# Design review: a minibinder against a ThiS family protein

The starting design is a 92-residue helical minibinder that lays its first two helices across the strands and neighbouring loops of its target, a ThiS family protein from Actinomycetes. All structures and binding changes described here are computed predictions, not measurements.

Target sequence: MIAELRFFAAAADAAGTDTATVEVPQGATVEELAARVHDAVAPADPDRLTRVLGLCSFLVNGKHAEREAVLPDDPRVDVLPPFAGG

Starting design: SFAEIAAGNVVATLLDAIDTYPREGMSEKETISYSKEIAGIYLKQLREMNEVLELMVEFLKEAKAKAKNPVKKKTLQILIDMVEEKLKENAQ

Modelled complex:
Amino acid sequence: MIAELRFFAAAADAAGTDTATVEVPQGATVEELAARVHDAVAPADPDRLTRVLGLCSFLVNGKHAEREAVLPDDPRVDVLPPFAGG
Amino acid sequence: SFAEIAAGNVVATLLDAIDTYPREGMSEKETISYSKEIAGIYLKQLREMNEVLELMVEFLKEAKAKAKNPVKKKTLQILIDMVEEKLKENAQ
Repeated sequence: MIAELRFFAAAADAAGTDTATVEVPQGATVEELAARVHDAVAPADPDRLTRVLGLCSFLVNGKHAEREAVLPDDPRVDVLPPFAGG
Repeated sequence: SFAEIAAGNVVATLLDAIDTYPREGMSEKETISYSKEIAGIYLKQLREMNEVLELMVEFLKEAKAKAKNPVKKKTLQILIDMVEEKLKENAQ
């Protein structure tokens, strides 16, 4: 299935883009999606992207979701940075 | 200061979120709901960091004064009210 991601503020800076399309298996979790972001973007500093993604909050179809949450089909995911930035 | 940086980061994220709704053709109700969801996440993270919360109110008021879009102005006022209620709860 295809997840459409939008990155905000420091998360967009770390990812090097405001948006990305990420392919994940059916029944993937938010955590599994986060791990695949590196495949869809070309960050200037990949280690920083890993650290920032580890601190992000996620909305799935406009609702806050825990990292263990199972994604619906073809989700729209918003990636929100921590308040301290990254 | 740390508080200025943190408040600035959160408000920048909220403004990006509000601006995203008009670009995607979302309704006023959807804009408000989405923005409140995001603000709730940060208010939970900030807990009793009242210096940060007070600066957020200041920055949100500045953004509201500059905003021309009525939906954006209304949304910002709702977010200001949420942060001020959090400050009131923290003072109890």

Binder helix 1 runs past target Arg6 and Phe8, while helix 2 covers target Leu59, His64 and Leu80. Side chains from both helices gather around Phe83 in the target's C-terminal tail. Each variant is made from, and compared with, the working design, meaning the best one so far.

1. V10Y+D16L changes helix 1, where Val10 rests against target Phe83 and Asp16 against target Phe8. The variant is expected to bind far less tightly than the starting design, which stays. Tyr10 adds a hydrogen bond to the backbone of target Ala84, but binder Asn9 and Tyr42 lose their bonds to the tail, and Leu16 only grazes Phe8. The bulky tyrosine may displace the tail, though either substitution could be responsible.

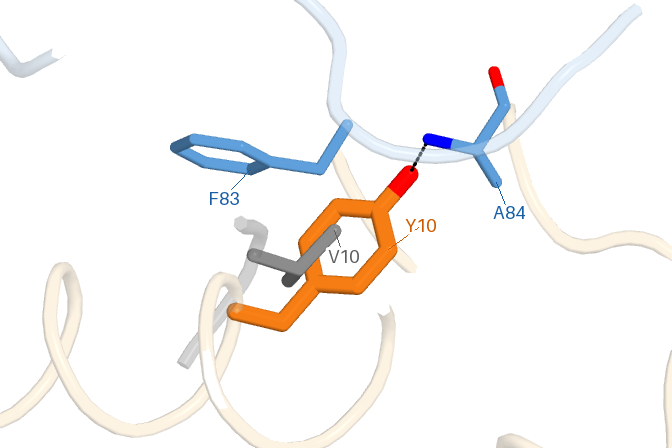
V10Y beside target Phe83 and Ala84, with the old side chain gray, the new one orange and target residues blue. These views use one predicted model apiece and draw its polar contacts as dashes; only those that persist from model to model count as bonds in the text.

2. A17I+Y34D replaces Ala17, which skims target Phe8, and Tyr34 of helix 2, which lies on target Leu59, Gly62 and Asp78 and hydrogen-bonds to the last. Predicted binding is much weaker, and the pair is dropped. Ile17 gains contact with Phe8, but Asp34 trades the ring's contacts for a negative charge near Asp78. Repulsion is a likely contributor.

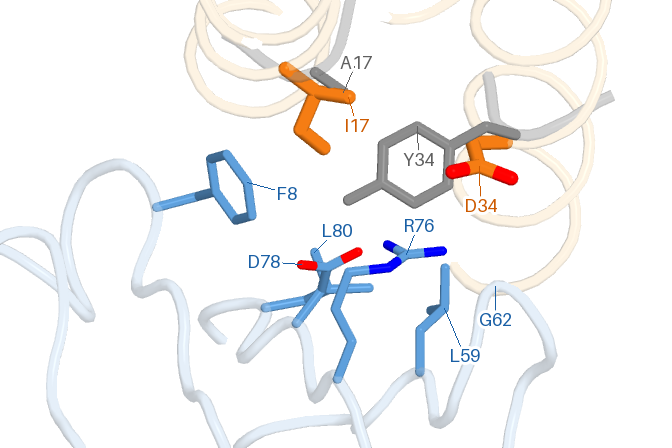
Y34D and A17I with target Phe8, Leu59, Gly62 and Asp78.

3. I38V+Q45I+L46Q alters helix 2. Ile38 sits on target Leu59 and Leu80, Gln45 hydrogen-bonds to target Ser57, and both Gln45 and Leu46 touch target Phe83. The computed verdict is strongly detrimental, so nothing is kept. Val38 reaches only Leu80, Ile45 has no lasting contact, and Gln46 stays against Phe83. Thinner hydrophobic packing and the missing hydrogen bond may both matter.

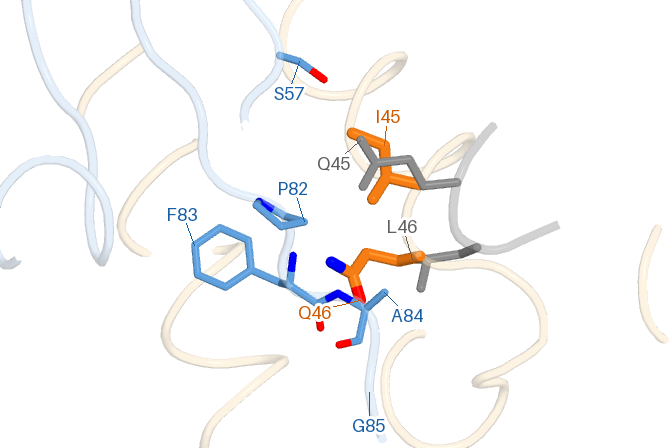
Q45I and L46Q with target Ser57, Pro82 and Phe83.

4. F2L+I41A+L46Q replaces Phe2 and Leu46, both against target Phe83, and Ile41, which covers target Leu59 and His64. Applied to this binder, the set is predicted to be highly detrimental and is discarded. The variant cannot be placed reliably on the target, so its contacts cannot be read. Removing so much nonpolar surface at once is a plausible cause.

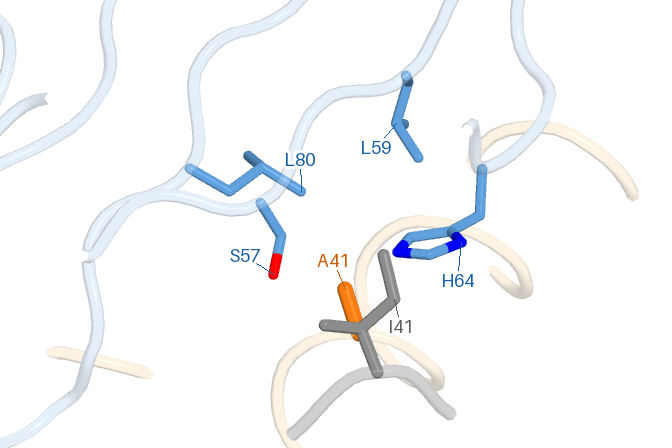
I41A with target Ser57, Leu59, His64 and Leu80.

5. A6R+Q45M changes Ala6, at the edge of target Phe83, and Gln45, the partner of target Ser57. The variant is expected to bind less tightly than the working design and is set aside. Binder Arg6 only brushes target Gly86, and Met45 lies on target Pro82 without the Ser57 bond. Binder Phe2 also loses its packing, and Asn9 its hydrogen bond, with Phe83, suggesting a disturbed fit around the tail.

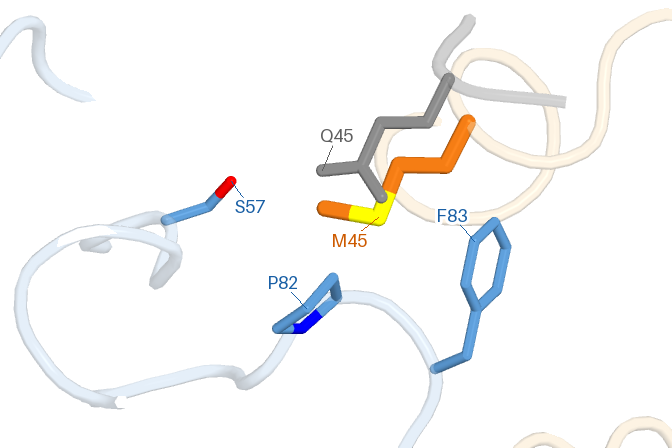
Q45M with target Ser57, Pro82 and Phe83.

6. E24R+Y42S+L46S replaces Glu24, salt-bridged to target Arg76, and two neighbours of target Phe83: Leu46 and Tyr42, which also hydrogen-bonds to the backbone of target Pro81. Modelled binding is much weaker, and the working design stands. Arg24 pairs with target Asp78, which loses its bond to binder Tyr34. Ser46 still meets Phe83, but Ser42 hardly does and misses Pro81. The new salt bridge probably cannot repay these losses.

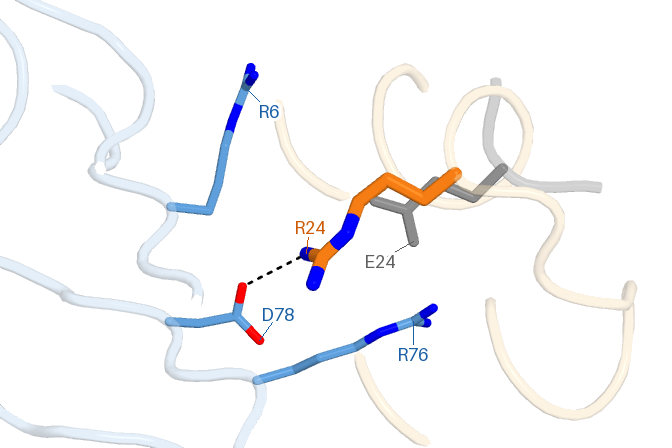
E24R with target Arg6, Arg76 and Asp78.

7. T20F+E24D+Q45I changes Thr20, which leans on target Arg6, along with Glu24 and Gln45, the partners of target Arg76 and Ser57. The computed verdict is beneficial, and this becomes the working design. Phe20 spreads over target Arg6, Phe8 and Thr19, Asp24 bridges both arginines, and Ile45 touches target Phe83. An aromatic ring suits the flat faces of arginine and phenylalanine, but this variant alone cannot assign the credit.

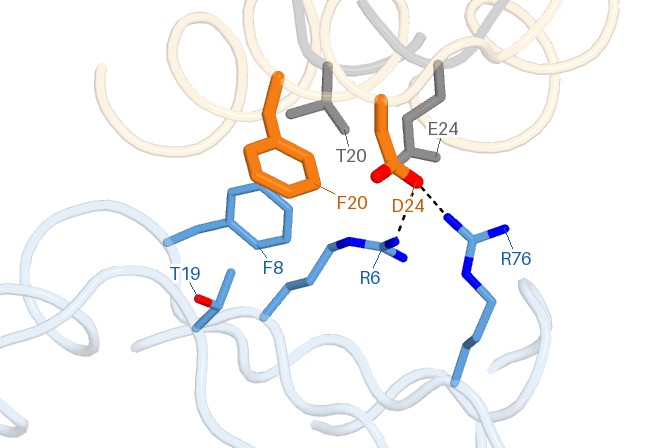
T20F and E24D with target Arg6, Phe8, Thr19 and Arg76.

8. I38L exchanges the helix 2 isoleucine over target Leu59 and Leu80 for its isomer. This lone substitution is predicted to be severely detrimental to binding and is not retained. Leu38 touches the same leucines, so the contacts do not explain the loss. The site may depend on the exact shape of isoleucine, which branches closer to the backbone.

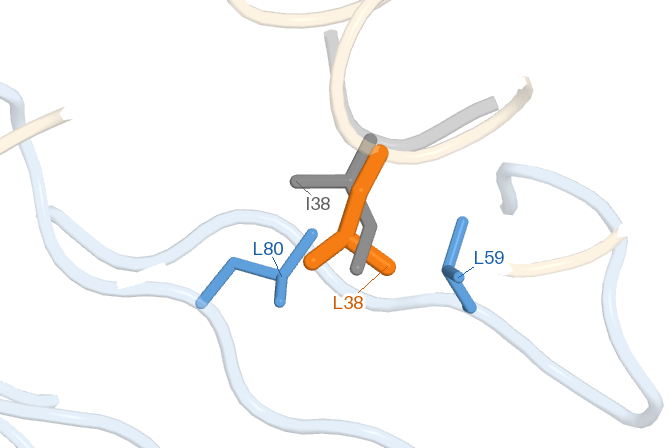
I38L with target Leu59 and Leu80.

9. F20D+I38M+L46I replaces Phe20 on target Arg6, Phe8 and Thr19, Ile38 on the target's leucine pair, and Leu46 on target Phe83. The variant is expected to bind far less tightly, leaving the working design unchanged. Asp20 forms a salt bridge with Arg6 but leaves Phe8, Met38 exchanges Leu59 for Phe8, and Ile46 loses steady contact. Again, an added charge pair seems a poor trade for fitted nonpolar packing.

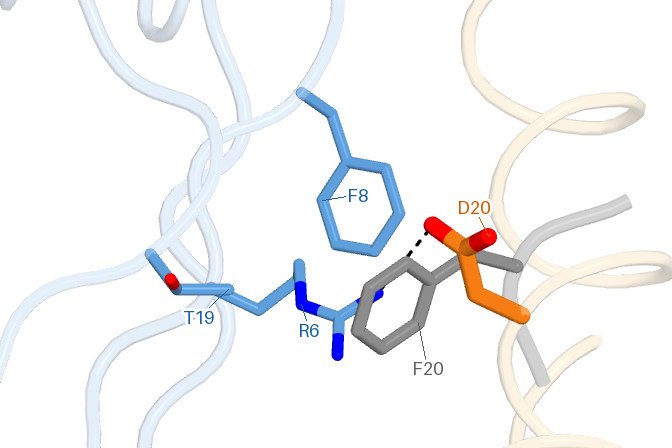
F20D with target Arg6, Phe8 and Thr19.

10. D24E+I45Q restores two starting residues, replacing Asp24, paired with target Arg6 and Arg76, and Ile45, against target Phe83. Predicted binding is stronger, and both reversions carry forward. Gln45 regains its bond to target Ser57, which plausibly outweighs the salt bridges lost as Glu24 scarcely reaches Arg76. The working design now differs from the start only by T20F, so that substitution accounts for the net gain so far.

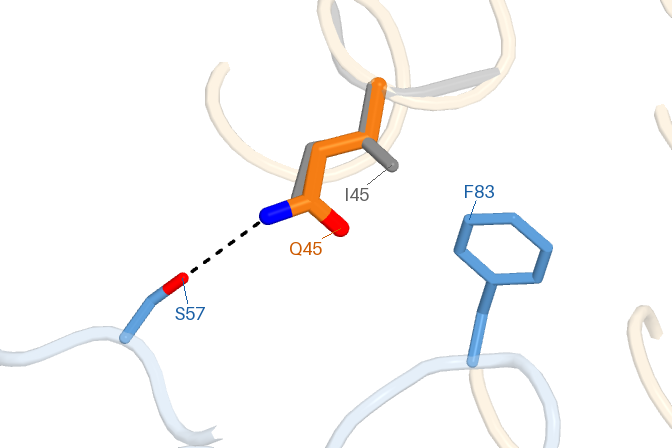
I45Q with target Ser57 and Phe83.

11. E89K reverses a charge on helix 4, where Glu89 has no persistent contact with the target. The computed verdict is inconsequential, and Glu89 stays. Lys89 likewise finds no partner, so this position is probably too remote for its charge to matter.

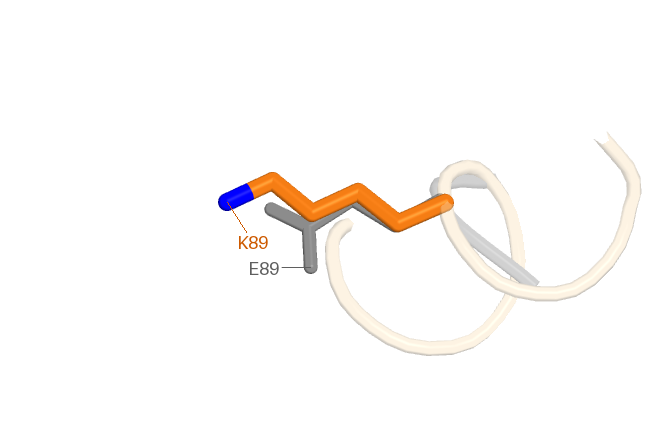
E89K, with no target residue near enough to draw.

12. F20H+E37D changes Phe20, on target Arg6 and Phe8, and Glu37, which lies along target Leu59 and Lys63 and hydrogen-bonds to the backbone of target His64. Together they are predicted to be strongly detrimental and are dropped. His20 hydrogen-bonds to Arg6 but gives up Phe8, while Asp37 holds no stable contact. Aspartate, one carbon shorter, probably cannot reach the loop, though either loss could explain the result.

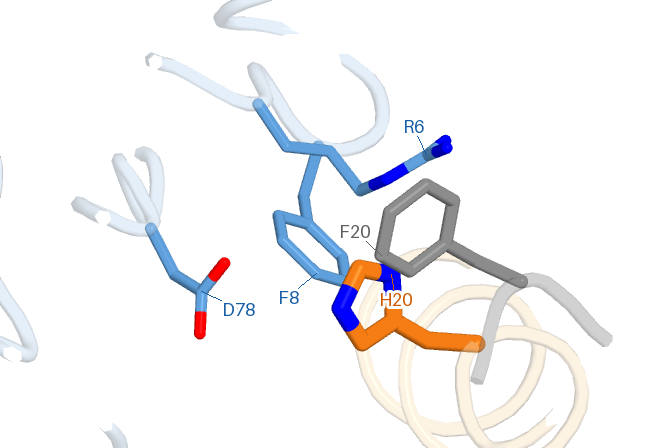
F20H with target Arg6, Phe8 and Asp78.

13. P22L replaces a proline late in helix 1 that makes no regular contact with the target. The variant is expected to bind more tightly and becomes the working design. Leu22 also stays off the target. Binder Arg23 is no longer close to target Arg6, but binder Glu24 approaches target Glu4, swapping one like-charge pairing for another. The contacts give no clear explanation, but removing proline may steady the helix near Phe20.

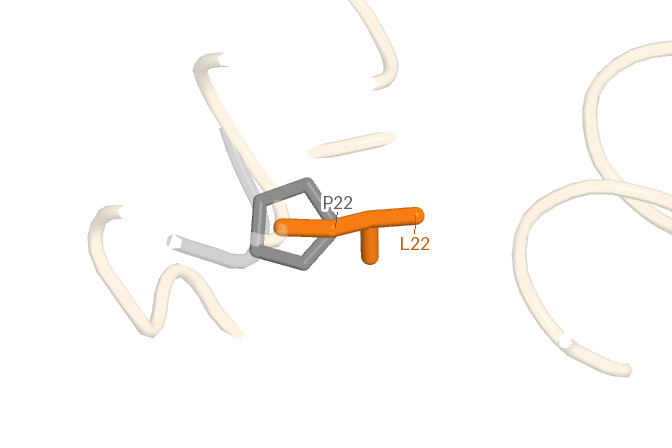
P22L, with no target residue within drawing range.

14. F20L+Y42W changes Phe20, over target Arg6 and Phe8, and Tyr42, which touches target Phe83 and bonds to the backbone of target Pro81. Modelled binding is much weaker, so neither is kept. Leu20 holds only Phe8. Trp42 preserves the tyrosine's contacts, but binder Phe2 and Asn9 let go of Phe83. Lost cover on Arg6, crowding by the larger indole, or both may be responsible.

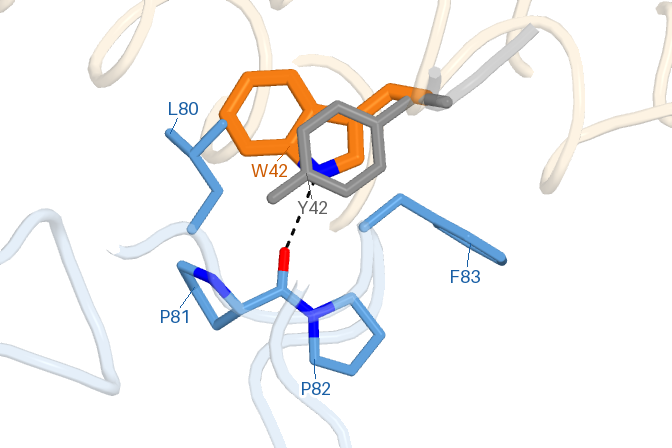
Y42W with target Leu80, Pro81, Pro82 and Phe83.

15. E37Q removes the charge from Glu37, which contacts target Leu59, Lys63 and His64 and bonds to the His64 backbone. The computed verdict is little change, and Glu37 remains. Gln37 keeps the hydrogen bond and most of the packing. Set beside the aspartate variant, this suggests that reach matters more here than charge.

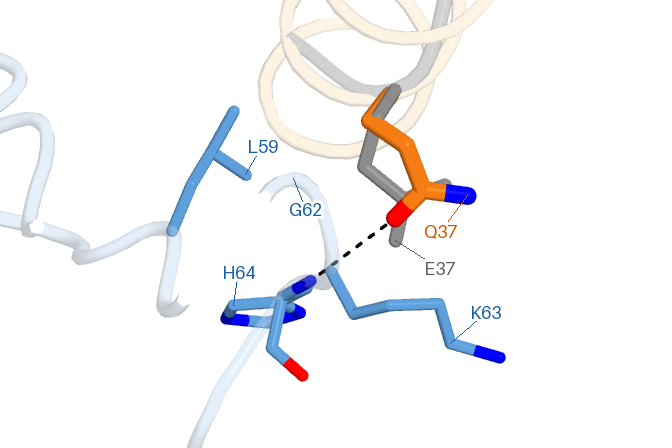
E37Q with target Leu59, Gly62, Lys63 and His64.

16. I5S+Y34S replaces Ile5, on the fringe of target Phe83, and Tyr34, now resting on target Asn61 and Gly62. Applied to this binder, the pair is predicted to be about neutral and is not adopted. Both serines make only glancing contacts, and binder Phe2 and Tyr42 slip off Phe83 without evident cost. The ring at 34 appears dispensable in this design, consistent with charge having been the trouble with Asp34.

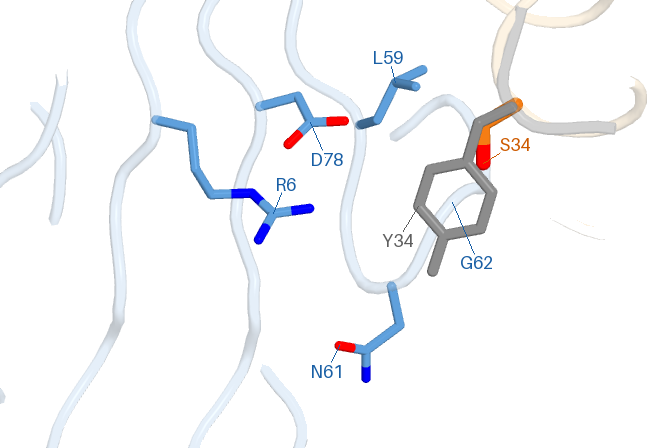
Y34S with target Leu59, Asn61, Gly62 and Asp78.

The best design overall is variant 13, the starting design with T20F+P22L. It is predicted to bind far better than the start, and its interface is modelled with confidence.

Final design: SFAEIAAGNVVATLLDAIDFYLREGMSEKETISYSKEIAGIYLKQLREMNEVLELMVEFLKEAKAKAKNPVKKKTLQILIDMVEEKLKENAQ

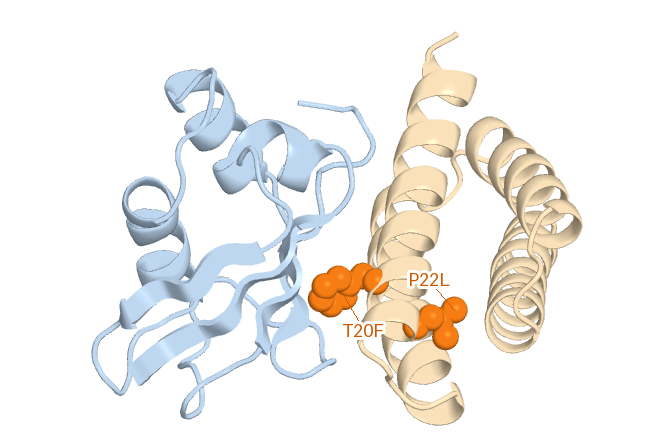
The final complex, with the target pale blue, the binder pale orange and the side chains changed by T20F+P22L as orange spheres.

The predictions favor a binder that covers three parts of this target. Over target Arg6 and Phe8, they favor phenylalanine at binder position 20, the only residue tried there that packs against both, with leucine in place of proline nearby at 22. Around target Leu59, Leu80 and His64, they favor Ile38, where even leucine is costly, and a glutamate or glutamine at 37 long enough to reach the His64 backbone. Binder Ile41 adds nonpolar cover there. Around target Phe83, they favor keeping binder Phe2, Val10, Leu46 and Met49 as a hydrophobic enclosure, with hydrogen bonds from Asn9 and Tyr42 to the tail's backbone and from Gln45 to target Ser57. Support for Ile41 and this last group comes only from contacts and combined substitutions.

The predictions argue against reshaping position 38, shortening 37, placing an acid at 34 beside target Asp78, crowding or hollowing out the Phe83 enclosure, and giving up nonpolar packing for a salt bridge. They tolerate serine at binder positions 5 and 34, and either charge at 89.